# Side-chain replacements in an antibody Fv against an MD-2-related protein

The target was an MD-2-related lipid-recognition domain-containing protein from Myida.

Target sequence: MYKNCGPDSIKYISMDPCEIEPCVFTKGENVSVTIDFTTNSTVTDVQAKVYGEVAGVFVPFALPNPDGCQGCDLTCPLGAGEQSYTNTFPVLAIYPEIKVVVKWELLDQDSNTLVCFEFPMQITESAGNIY

Starting Fv, with heavy (HC) and light (LC) chains each numbered sequentially: VH: DVQLQESGPSLVKPSQTLSLTCSVTGDSITNGYWSWIRKFPGNRLEYMGFVSHDESLYYNPSLKSRISITRDTSKNQYYLDLNSVTTEDTATYYCANLARFYWGQGTLVTVSA VL: DIVLTQSPATLSVTPGNSVSLSCRASQSIDYVLHWYQQKSHESPRLLIKYANELESGIPSRFSGSGSGTDFTLSINSVETEDFGMYFCQQLVFFVATFGGGTKLEIK

Co-folded model of the target and the binder:
């Protein structure tokens, strides 16, 4: 489950692989995040900003593809209505094995918040590296 | 005002364990991620690992068989143990909280016979 | 996985001249890149955070630019106190990677 931190625009969020929270992401595999949301007006740009949380402080996380209008199943410009954003990214070997709260924002061309949510997750070793 | 200070021996013999203490004042080590970094004589920096608020650990894979990072919250200290040292472990060792940009003053440890 | 490559390794400059130092990431790190100065026997001094944000108390002759994989630290009109080592650093989930450093020295 997630915590909404933005407008009441989110219809559904899914993560793959993740059927039961907290989502466990394995190093060396890809994770897909899908956000079904609504827009009230024309949106020409969609920018993702992602953060990890420690002790109430959110630290930016460099998402490999922060441009939601490229390769994220959105056709920009977006008209008003229902939208579905998907971003897939690898879980890198350099990521530590931690539990963290992630904040994910989608922003429009004017830096207005389209979507904001927070969810817990954890990172584990690749199955081939378990000892 | 947060301060980190390294302490420990400045000379360690090969094959021994290098043991250092980081004393933290002005913040609790139960908050955030507390790291060790070292700088070799050629000015190369190496990230060694961290211990976190919930005792999560990370160790640089190149050191994983030799490194241990622990903490004592009652003393507000965290520690580095590096086993089986060689002369290649001669470096200045820093404790740090990099997400908040805190660094200790550094302590030079020389590994020699 | 993420490698930061700094160039040049050494940069000789006459005080008063301007320089640019390069840091390249092996994959995109967006804007999450910090620049430090380190003089002999001192701890690293933060200059620039998040690619282009000048740290409080750092002279305005320092500036940072870039995003994605290519980042630059610029020093306009180098002063004698600016000589020393310069490192770029990225931080991902609280784990750091450092560049190999650029030594700025008097010509």
């Amino acid at each position: 489950m997630y915590k909404n931190c933005g407008p009441d625009s989110i219809k559904y969020i899914s993560m793959d692989p993740c059927e039961i929270e907290p989502c466990v992401f394995t190093k060396g595999e890809n994770v897909s995040v899908t956000i079904d949301f609504t827009t009230n007006s024309t949106v020409t740009d969609v920018q993702a900003k992602v953060y990890g949380e420690v002790a109430g402080v959110f630290v930016p996380f460099a998402l490999p593809n922060p441009d939601g209008c490229q390769g994220c199943d959105l056709t920009c410009p977006l008209g008003a209505g229902e939208q579905s954003y998907t971003n897939t990214f690898p879980v890198l070997a350099i990521y530590p094995e931690i539990k963290v709260v992630v904040k994910w924002e989608l922003l429009d061309q004017d830096s207005n918040t389209l979507v904001c949510f927070e969810f817990p997750m954890q990172i584990t070793e690749s199955a081939g590296n378990i000892y | 005002d947060v301060q980190l200070q390294e302490s420990g021996p400045s000379l360690v013999k090969p094959s021994q364990t290098l043991s250092l203490t980081c004393s933290v004042t002005g913040d609790s080590i139960t908050n955030g991620y507390w790291s060790w970094i070292r700088k070799f004589p050629g000015n190369r920096l190496e990230y060694m690992g961290f211990v976190s608020h919930d005792e999560s650990l990370y160790y640089n894979p190149s050191l994983k068989s030799r490194i241990s990072i622990t903490r004592d919250t009652s003393k507000n200290q965290y520690y580095l143990d590096l086993n089986s040292v060689t002369t290649e472990d001669t470096a200045t060792y820093y404790c740090a909280n990099l997400a908040r940009f805190y660094w200790g003053q550094g302590t030079l440890v020389t590994v020699s016979a | 996985d993420i490698v930061l490559t700094q160039s040049p390794a050494t940069l000789s400059v006459t005080p008063g001249n301007s320089v640019s130092l390069s840091c390249r990431a092996s994959q995109s790190i967006d804007y999450v890149l910090h620049w430090y100065q380190q003089k002999s026997h001192e701890s690293p001094r933060l200059l620039i955070k998040y690619a282009n944000e000048l740290e409080s108390g750092i002279p305005s002759r320092f500036s940072g630019s870039g995003s994605g994989t290519d980042f630059t630290l610029s020093i306009n009109s180098v002063e004698t106190e600016d000589f020393g080592m310069y490192f770029c650093q990225q931080l991902v989930f609280f784990v750091a990677t450092f560049g190999g450093g650029t030594k700025l020295e008097i010509k």

All structures and binding outcomes described here were predicted computationally, not measured.

## Variant 1: HC Arg100→Gly, LC Asp30→Asn, LC Asn52→Asp

In silico, this variant greatly underperformed the starting design, which served as the first reference. Of the three original residues, only LC Asp30 in CDR-L1 had made steady contacts, with target Ala62 and Pro66. The variant could not be placed reliably on the target, leaving the cause unresolved.

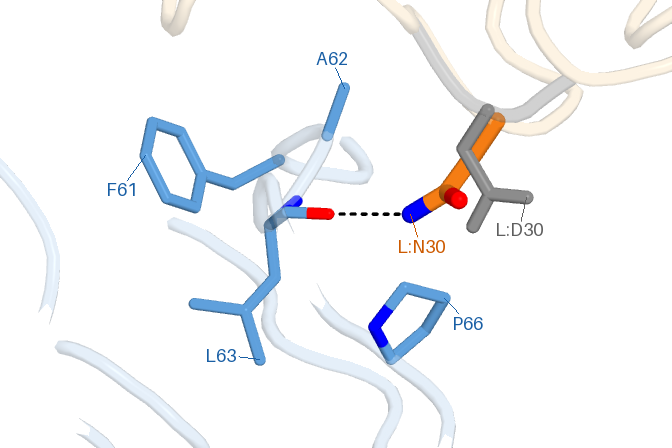
LC Asp30→Asn near target Ala62 and Pro66, with the old side chain gray, the new one orange and target residues blue. In every panel, a dashed line is a polar contact in that particular model; the text counts only contacts that most of the models share.

## Variant 2: LC Ile29→Asn, Tyr31→Trp, Phe93→Leu

These replacements were predicted to be harmful, and no dependable complex emerged. In CDR-L1, Ile29 had grazed target Ala62 and Tyr31 had met target Pro60. Phe93 in CDR-L3 had nestled among target Phe61, Tyr95, Pro96, Ile98 and Ile123, a hydrophobic patch that the smaller leucine might fill poorly.

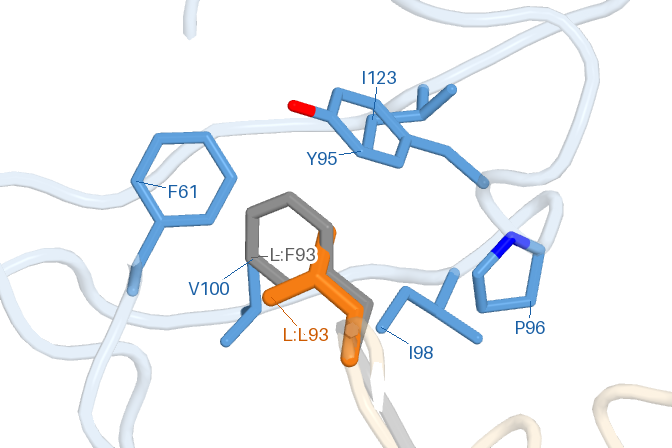
LC Phe93→Leu among target Phe61, Tyr95, Pro96 and Ile123.

## Variant 3: HC His53→Tyr, LC Val32→Ala

This pair was expected to hurt badly. His53 in CDR-H2 had only brushed target Val54, whereas Val32 in CDR-L1 had rested against target Pro60 and Ala62. Alanine may have been too short to keep that packing, but the variant's placement was too uncertain to tell.

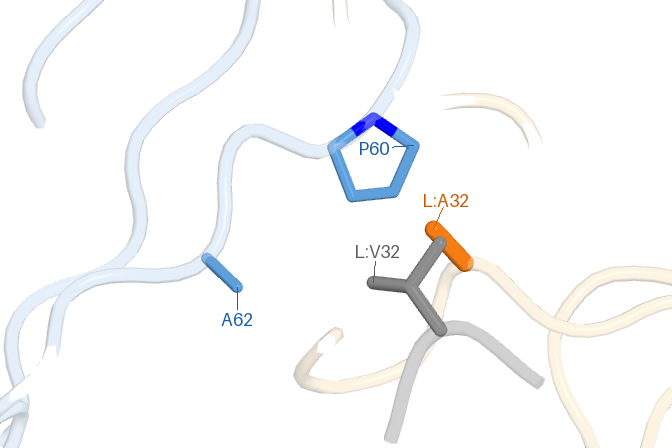
LC Val32→Ala beside target Pro60 and Ala62.

## Variant 4: HC Tyr33→Leu, LC Val32→Ile

The variant outperformed the reference in silico and took its place. LC Ile32, one carbon larger than valine, kept target Pro60 and Ala62 and added Phe61, plausibly filling this nonpolar surface better. Leu33 in CDR-H1 retained target Val54 but lost Ile98, while neighboring HC Gly32 gained a backbone hydrogen bond to target Ala55. Other LC contacts shifted too, and neither replacement could be credited alone.

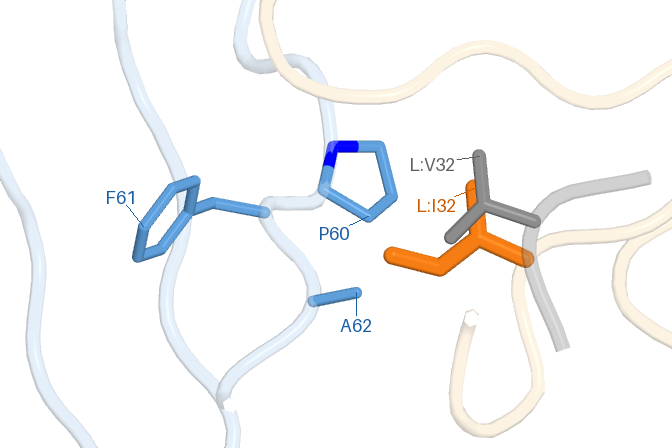
LC Val32→Ile beside target Pro60, Phe61 and Ala62.

## Variant 5: HC Ser56→Ile, LC Phe93→Thr

Together these were predicted to be very harmful, yielding no credible binding geometry. Ser56 in CDR-H2 had scarcely reached target Ile98, but LC Phe93 had lain against target Phe61, Tyr95, Pro96, Val100, Met121 and Ile123. Small, polar threonine was probably a poor substitute for that ring.

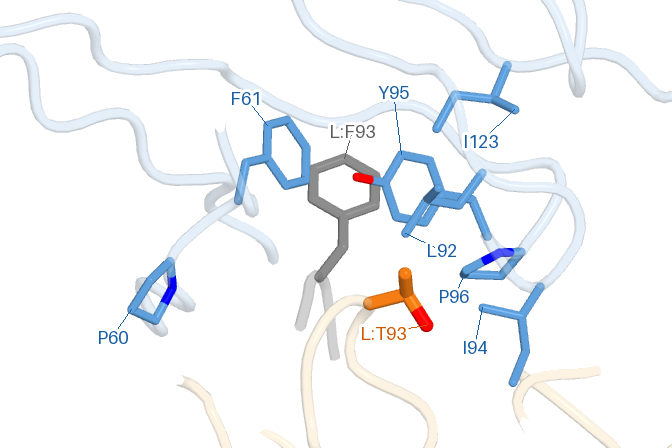
LC Phe93→Thr near target Phe61, Tyr95, Pro96 and Ile123.

## Variant 6: HC Asn31→Arg, Ser56→Asn

This combination was expected to help and became the reference. Where serine had made little contact, HC Asn56 packed against target Val54 and Ile98 and hydrogen-bonded to the backbone of target Lys99. Arg31 in CDR-H1 extended a glancing contact with target Ala55 to Gly56 and Val57. The longer reach of the Asn56 amide seemed the likelier contributor.

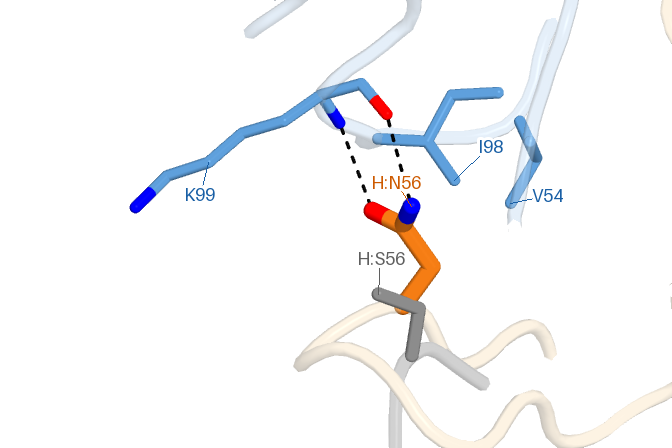
HC Ser56→Asn beside target Val54, Ile98 and Lys99.

## Variant 7: HC Asn56→Ile, LC Phe94→Arg

The design underperformed severely in silico and lacked a trustworthy orientation. Phe94 in CDR-L3 had covered target Gly52, Glu53, Val54, Val59, Ile98 and Val100, a mostly nonpolar surface likely to disfavor a buried charge. Isoleucine at HC position 56 also had no amide to offer the target backbone.

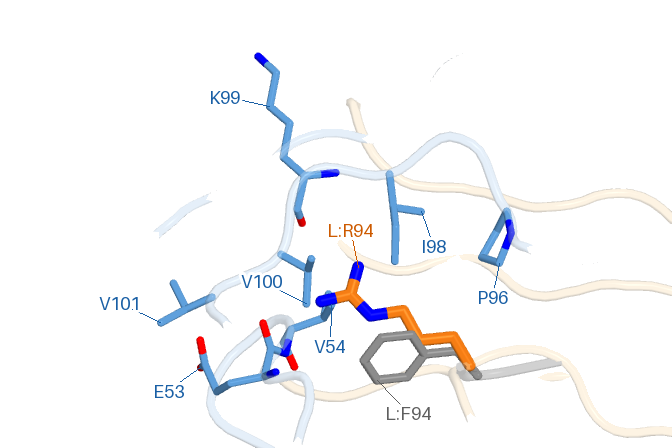
LC Phe94→Arg, overlaid on the reference pose, near target Val54, Ile98 and Val100.

## Variant 8: HC Asn56→Ser, Leu57→Ile

These CDR-H2 replacements were predicted to be harmful. Restoring serine removed the hydrogen bond to target Lys99 and loosened packing against target Val54 and Ile98. HC position 57 merely skimmed target Ile98 with either side chain, pointing to the lost asparagine as the probable cause.

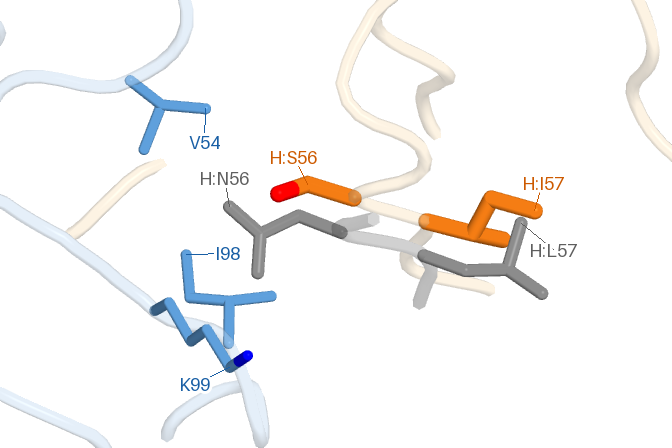
HC Asn56→Ser and Leu57→Ile near target Val54, Ile98 and Lys99.

## Variant 9: HC Leu57→Ile, Arg100→Ser

Predicted to be harmless but no improvement, this pair was not kept. HC Ile57 remained peripheral, Ser100 in CDR-H3 gave up arginine's faint contact with target Val57, and HC Arg31 gained a hydrogen bond to the target Gly56 backbone. The tolerance of Ile57 further implicated Asn56→Ser in variant 8.

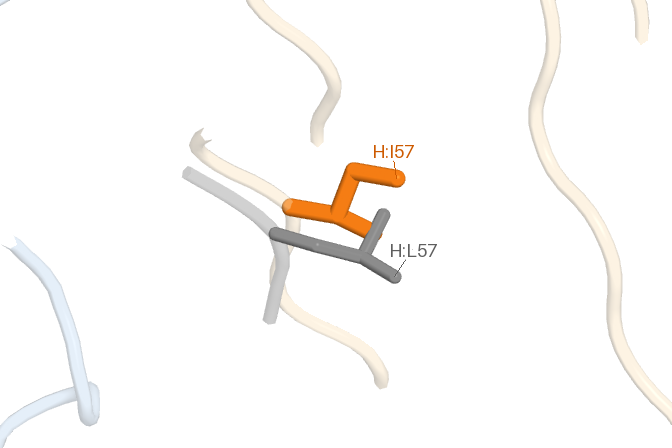
HC Leu57→Ile, with no target residue near enough to draw.

## Variant 10: HC Gly32→Tyr, Asp54→Lys

The prediction was that these replacements would hurt greatly. Gly32 in CDR-H1 and Asp54 in CDR-H2 had both hydrogen-bonded to the backbone of target Ala55. Swapping a short, negative acceptor for a long, positive donor may have upset that arrangement, though no reliable structure was available to check.

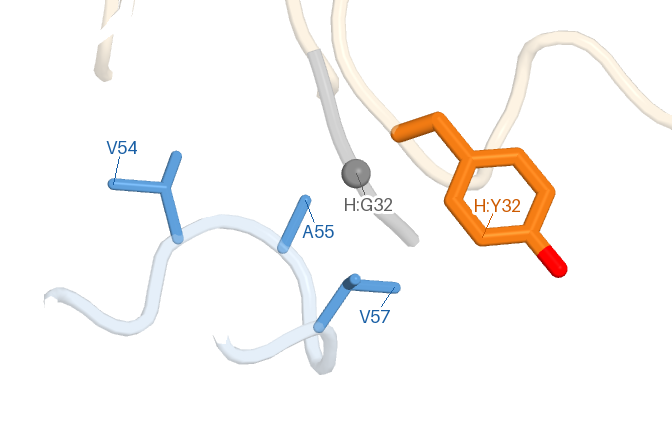
HC Gly32→Tyr near target Val54, Ala55 and Val57.

## Variant 11: HC Thr30→Asn, HC Ala99→Ser, LC Asp30→Asn

This trio underperformed in silico. LC Asn30 kept target Ala62 and added a hydrogen bond to the target Leu63 backbone. In CDR-H1, Asn30 lost a marginal contact with target Ala55, while Ser99 in CDR-H3 grazed target Val57 and Val59 as alanine had. These contacts did not explain the decline.

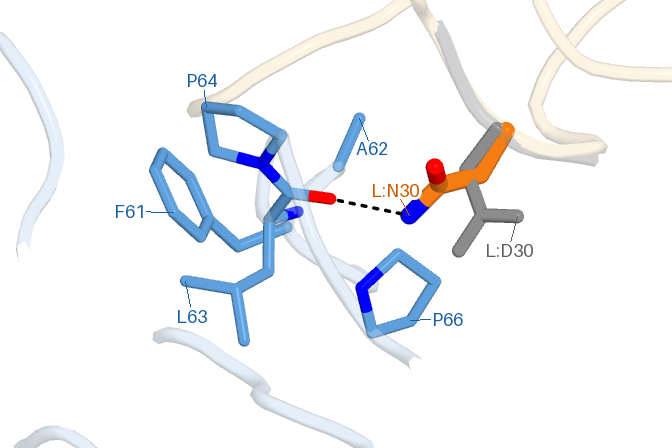
LC Asp30→Asn beside target Ala62, Leu63 and Pro66.

## Variant 12: HC Phe50→Leu, LC Asp30→Ser

Substantial harm was predicted for this pair. LC Ser30 preserved contact with target Ala62, but Leu50 in CDR-H2 no longer reached target Pro96. LC Phe93 also lost that proline, and HC Asn56 lost its hydrogen bond. Aromatic rings stack well on proline, so Phe50 may have steadied the whole region.

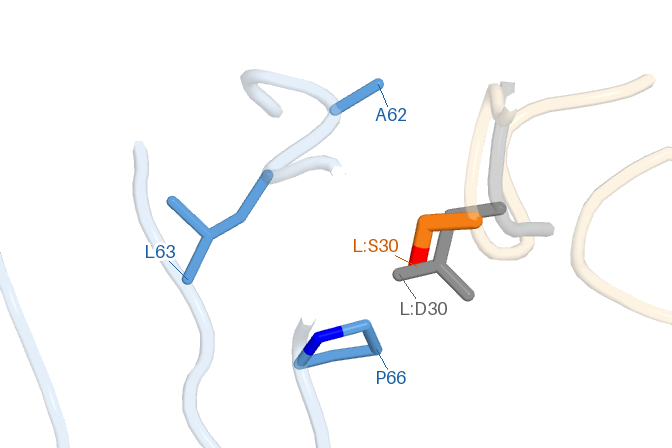
LC Asp30→Ser near target Ala62, Leu63 and Pro66.

## Variant 13: HC Gly32→Tyr, Leu33→Phe

The variant roughly matched the reference in silico and was not adopted. HC Tyr32 kept the backbone hydrogen bond to target Ala55 and added packing against target Val57, while Phe33 touched target Val54 more lightly than leucine had. Tyrosine's acceptance here cast suspicion on Asp54→Lys in variant 10.

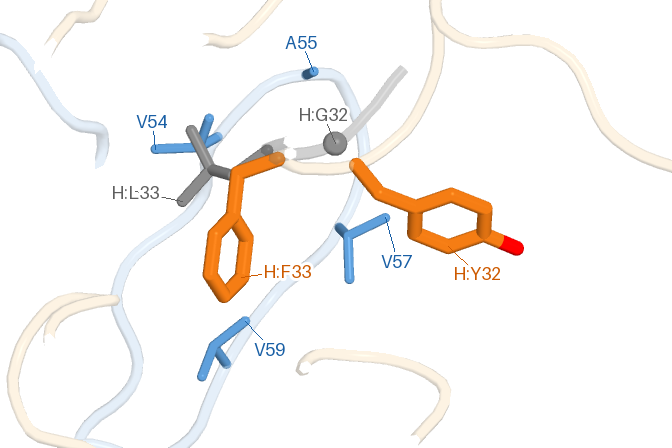
HC Gly32→Tyr and Leu33→Phe near target Val54, Ala55, Val57 and Val59.

## Variant 14: HC Leu33→Phe, HC Arg100→Ser, LC Asp30→Asn

This set was predicted to be helpful and became the reference. HC Phe33 packed against target Val59 instead of Val54, and HC Ser100 made no steady contact. LC Asn30 kept target Ala62, added Pro66 and hydrogen-bonded to the Leu63 backbone, perhaps because its amide can donate where aspartate cannot. Each replacement had appeared earlier in a variant that brought no gain, so the benefit apparently depended on context.

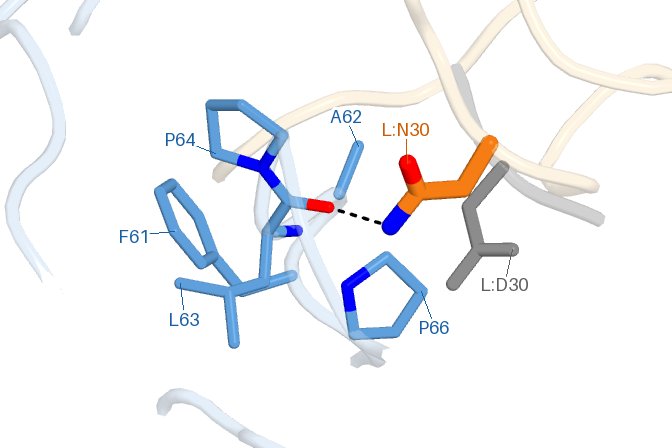
LC Asp30→Asn alongside target Ala62, Leu63 and Pro66.

## Variant 15: HC Ser52→Leu, LC Val95→Leu

These enlargements were expected to hurt severely. Leu52 in CDR-H2 pressed on target Val54, which serine had only brushed, and Leu95 in CDR-L3 added target Tyr95 to Ile94 and Pro96. However, HC Asp54 lost its hydrogen bond to target Ala55, and HC Phe33 lost target Val59. The added bulk may have displaced more valuable interactions.

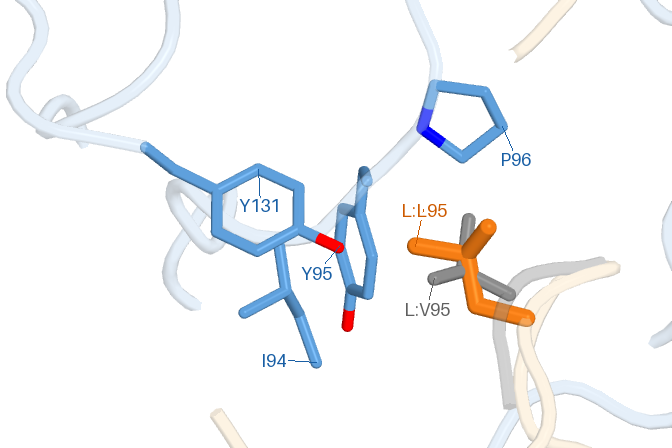
LC Val95→Leu near target Ile94, Tyr95 and Pro96.

## Variant 16: HC Thr30→Lys, LC Ile32→Tyr, LC Phe94→Val

In silico, this variant underperformed by a wide margin. LC Val94 met only target Pro96, abandoning the broad surface phenylalanine had covered, which was probably the main cost. LC Tyr32 also lost target Phe61, HC Lys30 lost a light touch on target Ala55, and the HC Asn56 hydrogen bond disappeared.

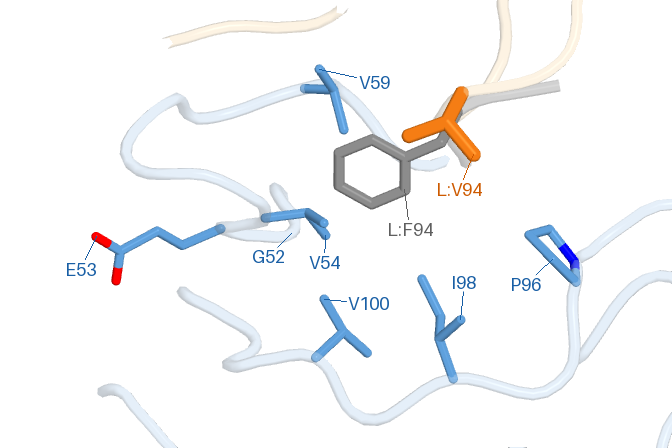
LC Phe94→Val near target Val54, Val59, Pro96 and Ile98.

## The final design and what the target favors

Variant 14 was the best overall, far outperforming the starting design in silico, with moderate confidence in its predicted interface. It carried HC Asn31→Arg, Tyr33→Phe, Ser56→Asn and Arg100→Ser, plus LC Asp30→Asn and Val32→Ile.

Final sequence: VH: DVQLQESGPSLVKPSQTLSLTCSVTGDSITRGFWSWIRKFPGNRLEYMGFVSHDENLYYNPSLKSRISITRDTSKNQYYLDLNSVTTEDTATYYCANLASFYWGQGTLVTVSA VL: DIVLTQSPATLSVTPGNSVSLSCRASQSINYILHWYQQKSHESPRLLIKYANELESGIPSRFSGSGSGTDFTLSINSVETEDFGMYFCQQLVFFVATFGGGTKLEIK

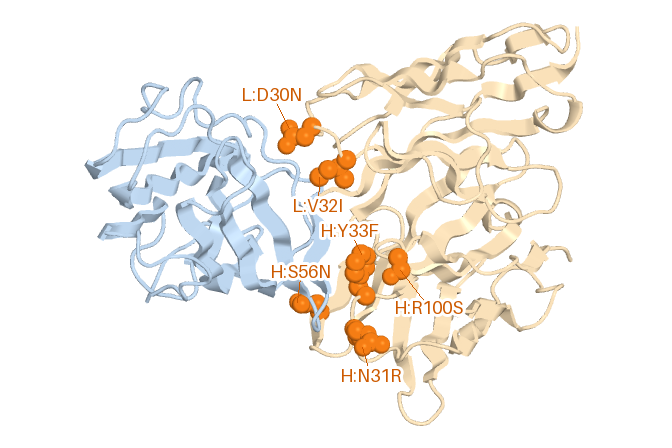
The final complex, with the target pale blue, the binder pale orange and side chains differing from the start as orange spheres.

The predictions favored an aromatic center: LC Phe93 against the patch around target Phe61 and Tyr95, LC Phe94 across target Val54, Val59 and Ile98, and HC Phe50 on target Pro96. Beside it, they favored medium-sized aliphatic residues, Ile32 and Val95, in the LC.

Around this center, the preferred polar groups bonded to the target's backbone: HC Asn56 to Lys99, HC Asp54 and the main chain of HC residue 32 to Ala55, and, in suitable combination, LC Asn30 to Leu63. HC positions 57 and 100 appeared more forgiving.

The changes to avoid were shrinking or charging the central phenylalanines, removing the hydrogen-bonding groups of HC Asp54 or Asn56, and enlarging HC Ser52 and LC Val95 together. Because every variant combined replacements, these preferences for individual positions remained inferences.